Our starting design was a 71-residue minibinder that laid two helices against a Bacillota methylated-DNA--protein-cysteine methyltransferase. All structures and binding outcomes here were computed, not measured.

Target sequence: MNKITLYYDEMESPIGTLLLLSDGEAIVRIEYGSLADLERRLSTWAKKFMGDPYFVHQPELIAPAKEELEAYFKHQKQTFTIPFKFYGTSFQQKVWQALYDRIEYKETKTYKEIAEIIGNPKAVRAVGGAVNKNPFSIVVPCHRVIGANGKLVGYNGGLDKKEYLLKHEAAN

Starting binder: MPSKEERSKLAKELEETRKAAWDGAREMRKIVNKAEKEGKLSSSEARRMARAIQRIWQALSDIREEIAKLA

Here is the predicted structure of the unmutated complex.
Amino acid sequence: MNKITLYYDEMESPIGTLLLLSDGEAIVRIEYGSLADLERRLSTWAKKFMGDPYFVHQPELIAPAKEELEAYFKHQKQTFTIPFKFYGTSFQQKVWQALYDRIEYKETKTYKEIAEIIGNPKAVRAVGGAVNKNPFSIVVPCHRVIGANGKLVGYNGGLDKKEYLLKHEAAN
Amino acid sequence: MPSKEERSKLAKELEETRKAAWDGAREMRKIVNKAEKEGKLSSSEARRMARAIQRIWQALSDIREEIAKLA
């Protein structure tokens, strides 16, 4: 298994610590938690899609992404400009791309609508699984995906964070 | 079958060109962002262009993985 370097930094936010990972060229994950909390899960993911990871703290490489997220939380920025890259299955990437492309700031869509967008209207449960594994909290807006009755169904990091982000976006 | 040295030289040439394309997409994104900020593009136009640029970055990363497979 090839060794790879993943660069990281952590930031504080109104909804807790965020971990940001880069492959040196693009951001590859934004997760809730510290590296200490997430390292085992992130290593399993990286081994599947990239290689055996070595994590390096590199705040200067991560700073542009942190600045955009800080601006987002201050209502100074509604969209993200940082380069990012999906690592996941073909189905997962199709779902994540649809979230990024088709759900605007202050907008919500249902899991069924996402299944329709990707051309597989019967795959609602599989879409839910892919949405839950979103590698880019906030930047890829899985928090904007809701149940058919308008209920919040699930969110990696907890429903309290999903509620916070939706309220944050609605306020400005 | 080309030699290992010939494949390595090809890989280097491809990677240099790929990186230039990556940097070109980054500059295009800066132009789009500035144009939106100055009111020369609507938010929806800027978002559509940003999404296309993101797909370019994804494709260039996919090519990087293929280049890395050259001996």

The binder's second helix followed a target loop, with Gln54 and Gln58 hydrogen bonding to the backbone of target Phe84 and Phe86. Binder Trp22 and Trp57 rested against target Pro83, while arginines paired with two acidic patches on the target, Asp23 with Glu25 and Asp101 with Glu104.

Each candidate made swaps in the parent, meaning the best binder so far.

## Candidate 1

We began with lysine in place of Arg18, glutamate in place of Lys19 and tryptophan in place of Arg47. Predicted affinity decreased. Arg18 and Arg47 had formed salt bridges with target Glu25 and Glu104, respectively. Disturbing those pairs may have hurt, but the candidate could not be placed reliably on the target.

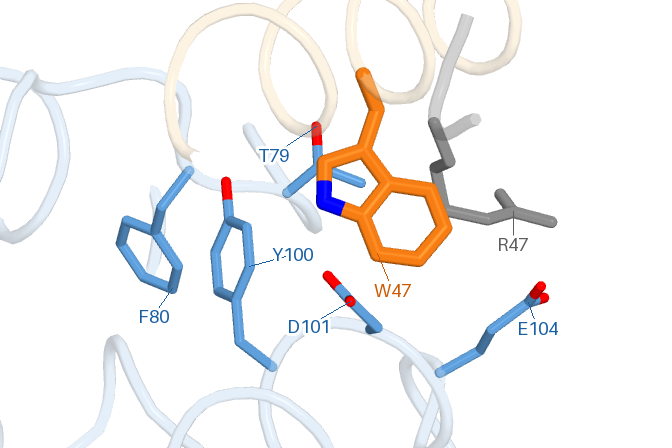
Tryptophan (orange) in place of Arg47 (gray), with target residues including Thr79 and Glu104 in blue. Dashes in these pictures mark polar contacts in a single prediction; the text follows the consensus of the predictions, so the two can differ.

## Candidate 2

Arginine in place of Gln54, asparagine in place of Gln58 and alanine in place of Glu65 gave a poorer predicted binder. All three original residues had held the target loop from Phe84 to Phe86. The new arrangement was too uncertain to show which contacts survived.

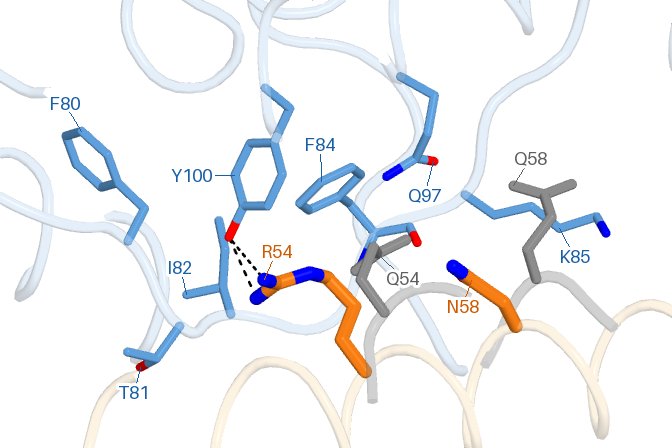
Arginine in place of Gln54 and asparagine in place of Gln58, near target Phe84 and Lys85.

## Candidate 3

Lysine in place of Arg55 left predicted affinity about the same. Either side chain formed a salt bridge with target Asp101, suggesting that charge mattered more than shape. The parent kept arginine.

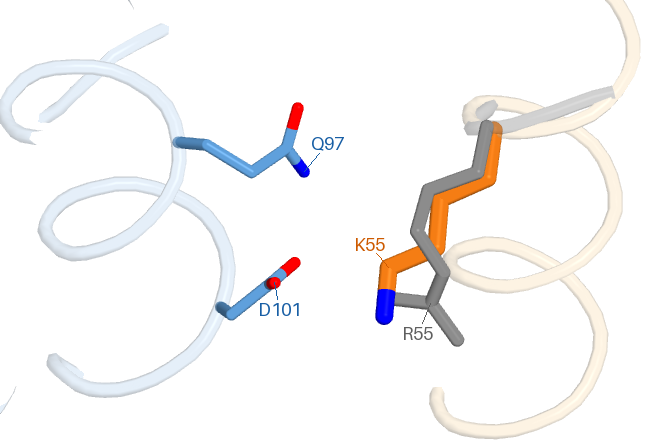
Lysine in place of Arg55, beside target Gln97 and Asp101.

## Candidate 4

Next came lysine in place of Arg51 and glycine in place of Ser61. Predicted affinity increased greatly, and this became the parent. Lysine kept the links to target Asp101 and Glu104 but left target Tyr100. Glycine gave up a hydrogen bond to target Lys85, while binder Gln58 settled against target Lys85 and Phe86. Removing a side chain may have let the helix fit better, though neither swap was tested alone.

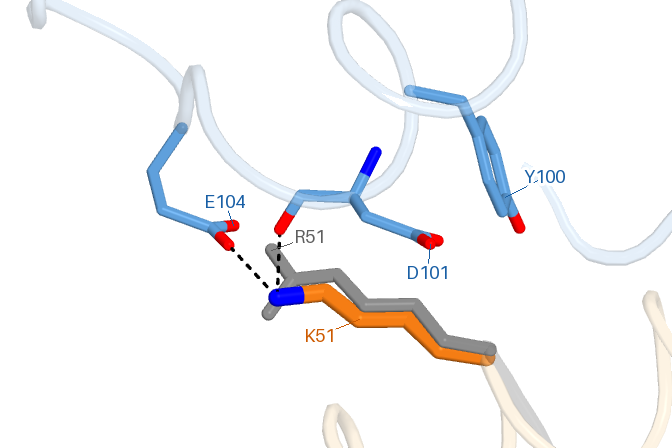
Lysine in place of Arg51, near target Tyr100, Asp101 and Glu104.

## Candidate 5

Glycine in place of Arg64 was predicted to weaken binding. Arginine had paired with target Asp23 and Glu25 and hydrogen bonded to target Tyr87. Glycine made no lasting contact, so the acidic patch probably missed its positive partner.

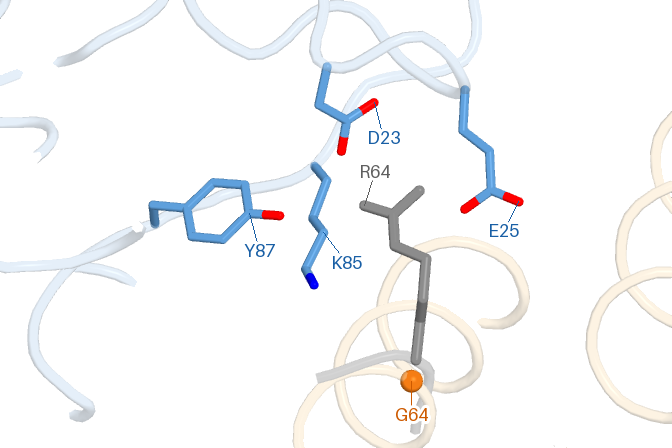
Glycine in place of Arg64, near target Asp23, Glu25 and Tyr87.

## Candidate 6

With isoleucine in place of Glu65, predicted binding was essentially unchanged. The hydrogen bond to target Tyr87 went, but contact with that residue remained, and a new bond from binder Gln58 to target Gln93 perhaps compensated. The swap was not kept.

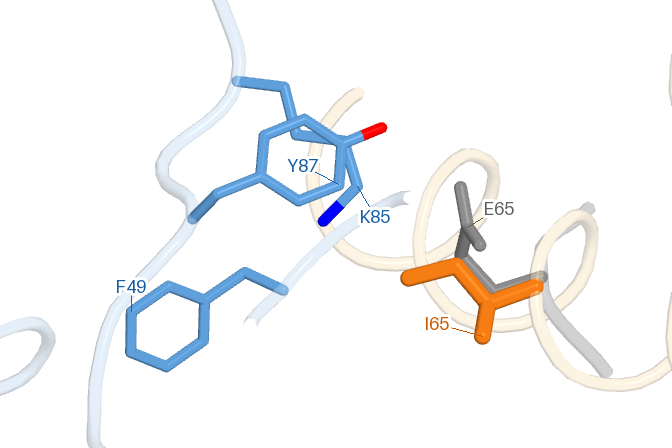
Isoleucine in place of Glu65, near target Phe49, Lys85 and Tyr87.

## Candidate 7

Tyrosine in place of Trp57 made a better predicted binder and was carried forward. Both residues lay against target Pro83, a natural partner for aromatic rings, so the contacts did not explain the gain.

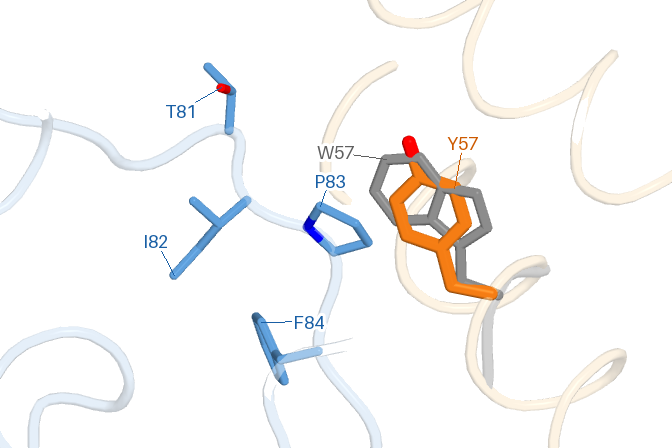
Tyrosine in place of Trp57, beside target Pro83.

## Candidate 8

For tyrosine in place of Arg18, the predicted effect was strongly negative. Tyrosine touched target Glu25 and hydrogen bonded to it, but the salt bridge was gone. A neutral donor was apparently a poor substitute for a positive charge.

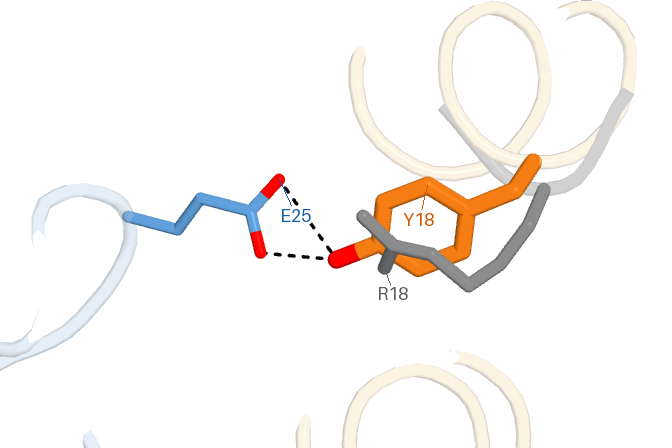
Tyrosine in place of Arg18, beside target Glu25.

## Candidate 9

Aspartate in place of Glu65 was predicted to strengthen binding, giving a new parent. The shorter acid kept the hydrogen bond to target Tyr87 and also nestled against it. Farther away, binder Arg47 gained hydrogen bonds to target Tyr100, hinting at a better seated helix.

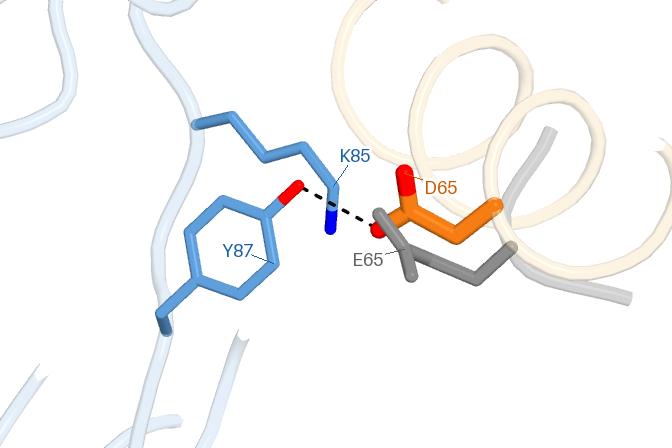
Aspartate in place of Glu65, near target Lys85 and Tyr87.

## Candidate 10

With phenylalanine in place of both Trp22 and Gln58, predicted affinity decreased sharply. Position 22 kept its partners. The ring at 58 touched more of the target but could not hydrogen bond to the backbone of target Phe86, and binder Asp65 lost its bond to target Tyr87. Those losses may have outweighed the added packing.

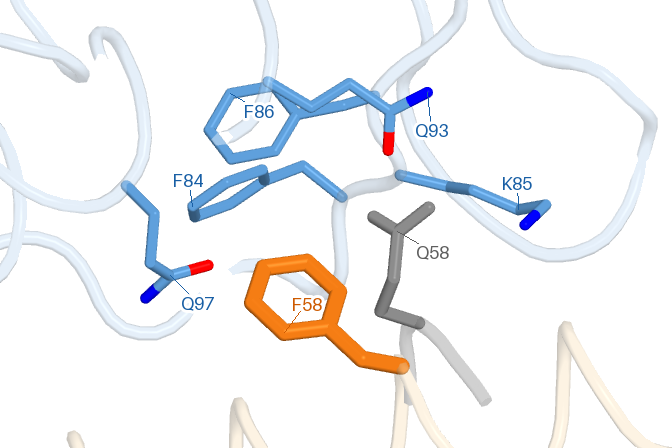
Phenylalanine in place of Gln58, near target Phe84, Phe86 and Gln97.

## Candidate 11

Asparagine in place of Gln58, this time alone, had a negative predicted effect. It bonded to the backbone of target Phe84 and Phe86 but no longer packed against the latter, and binder Arg47 lost its bonds to target Tyr100. Glutamine's extra length seemed to matter.

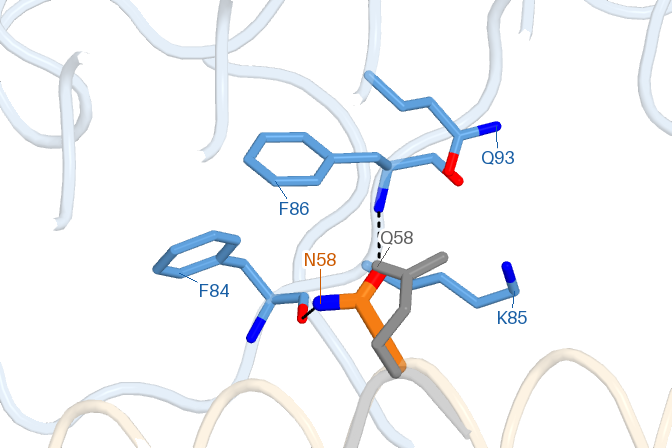
Asparagine in place of Gln58, beside target Phe84, Lys85 and Phe86.

## Candidate 12

Phenylalanine in place of Arg29 and aspartate in place of Asn33 produced a poorer predicted binder. The ring added contact with target Pro83, and aspartate paired with target Lys77. Elsewhere, however, binder Arg26 left target Pro83 and binder Gln58 stopped packing against target Phe86. The contacts offered no clear cause.

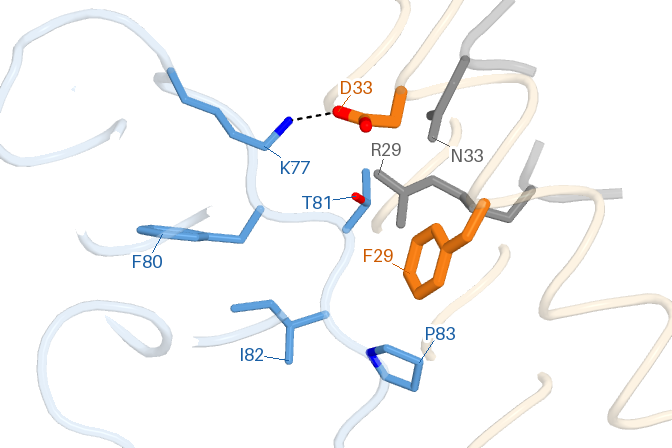
Phenylalanine in place of Arg29 and aspartate in place of Asn33, near target Lys77, Thr81 and Pro83.

## Candidate 13

This candidate had methionine in place of Lys19, arginine in place of Lys51 and methionine in place of Arg55. Together they were predicted to weaken binding. Position 19 had little contact to lose, and 51 kept its partners. Losing the salt bridge from 55 to target Asp101 was one plausible cause, although binder Arg47 also lost its bonds to target Tyr100.

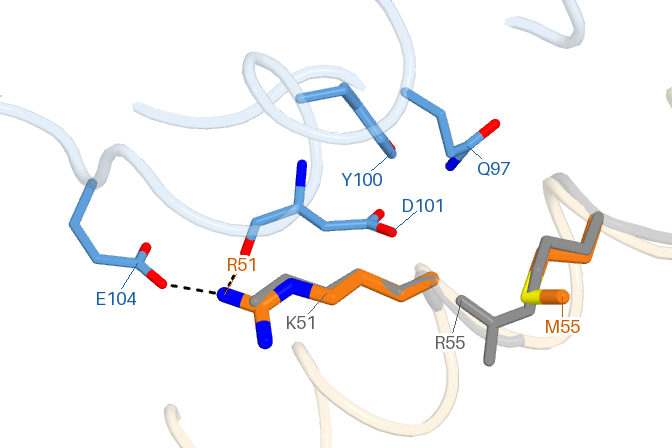
Arginine in place of Lys51 and methionine in place of Arg55, near target Asp101 and Glu104.

## Candidate 14

Then came valine in place of Asn33, histidine in place of Ala50 and phenylalanine in place of Tyr57. The predicted effect was positive, and all three entered the parent. Valine and histidine pressed against target Thr81, which their predecessors had at most grazed, while phenylalanine stayed on target Pro83. Binder Arg29 gained a salt bridge to target Glu68 and a hydrogen bond to target Thr81. Enclosing that threonine may have helped, but no single swap could be credited.

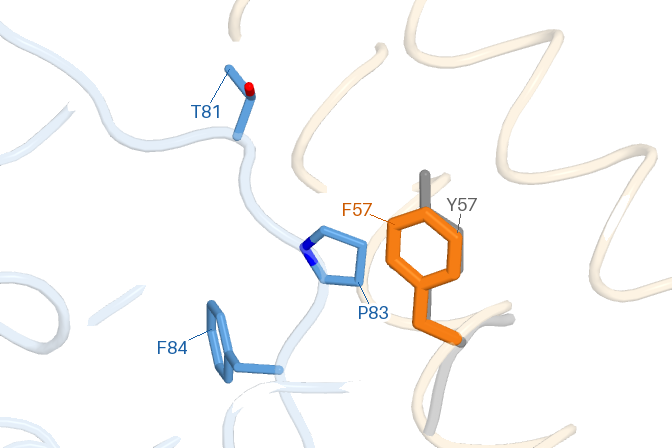
Phenylalanine in place of Tyr57, near target Thr81, Pro83 and Phe84.

## Candidate 15

Serine in place of Arg29, isoleucine in place of Lys51 and arginine in place of Gln58 made a far poorer predicted binder. The salt bridges from 29 to target Glu68 and from 51 to target Glu104 disappeared. Each position also lost a hydrogen bond to the target's backbone, so the damage may have been shared.

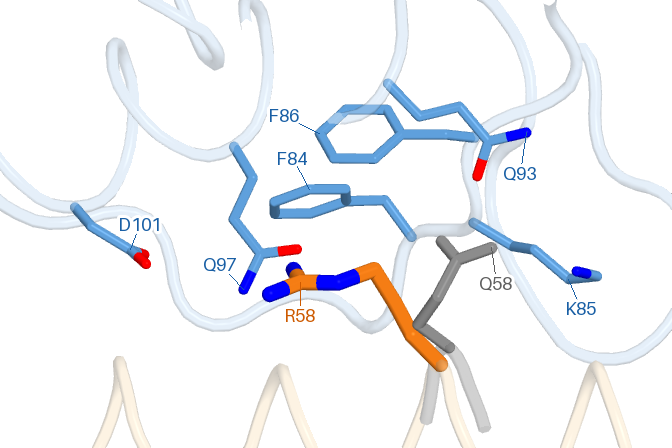
Arginine in place of Gln58, near target Lys85 and Phe86.

## Candidate 16

With tryptophan in place of Gln58 and lysine in place of Arg64, predicted affinity decreased. Tryptophan reached target Gln97 and Tyr100, but the backbone bond moved from target Phe86 to Phe84. Lysine held target Glu25 while losing target Asp23 and Tyr87, perhaps because it lacks arginine's broad, forked tip. Either swap could have been responsible.

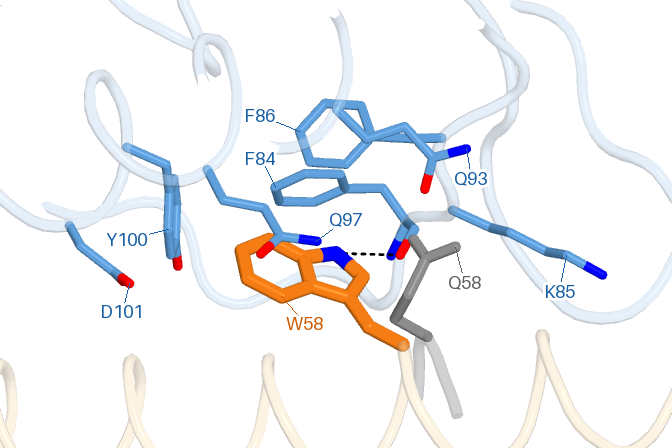
Tryptophan in place of Gln58, near target Phe84, Phe86, Gln97 and Tyr100.

## Candidate 17

Glutamate in place of Arg29 was predicted to weaken binding. It still touched target Thr81 but lost the hydrogen bonds there and the salt bridge to target Glu68. An acid was presumably ill suited to facing another acid.

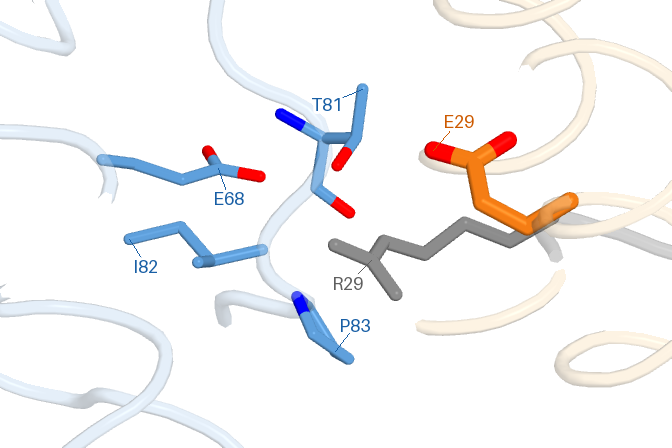
Glutamate in place of Arg29, near target Glu68 and Thr81.

## The resulting design

Candidate 14 ranked highest, a far better predicted binder than the start. It carried Val33, His50, Lys51, Phe57, Gly61 and Asp65.

Final binder: MPSKEERSKLAKELEETRKAAWDGAREMRKIVVKAEKEGKLSSSEARRMHKAIQRIFQALGDIRDEIAKLA

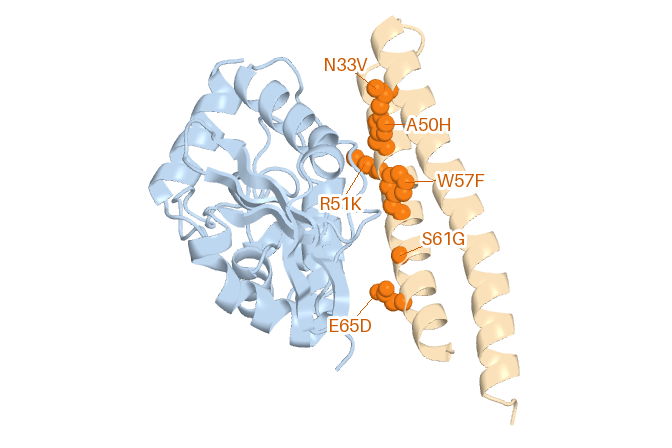
The final complex, with the target pale blue, the binder pale orange and side chains differing from the start as orange spheres.

So what did this target want? The predictions favored positive charge toward its acids: binder Arg18 and Arg64 at target Glu25, Arg29 at target Glu68, and Arg47, Lys51 and either arginine or lysine at 55 around target Asp101 and Glu104.

Along the target loop, they favored glutamines at binder positions 54 and 58 for backbone hydrogen bonds, Trp22 and a single aromatic ring at 57 against target Pro83, and aspartate at 65 beside target Tyr87. Binder Val33, His50, Lys51, Phe57 and Gly61 were supported only in combinations.

The swaps to avoid, by these predictions, were those that removed or reversed the charge at binder positions 18, 29 or 64, or replaced Gln58, even with a side chain that touched more of the target.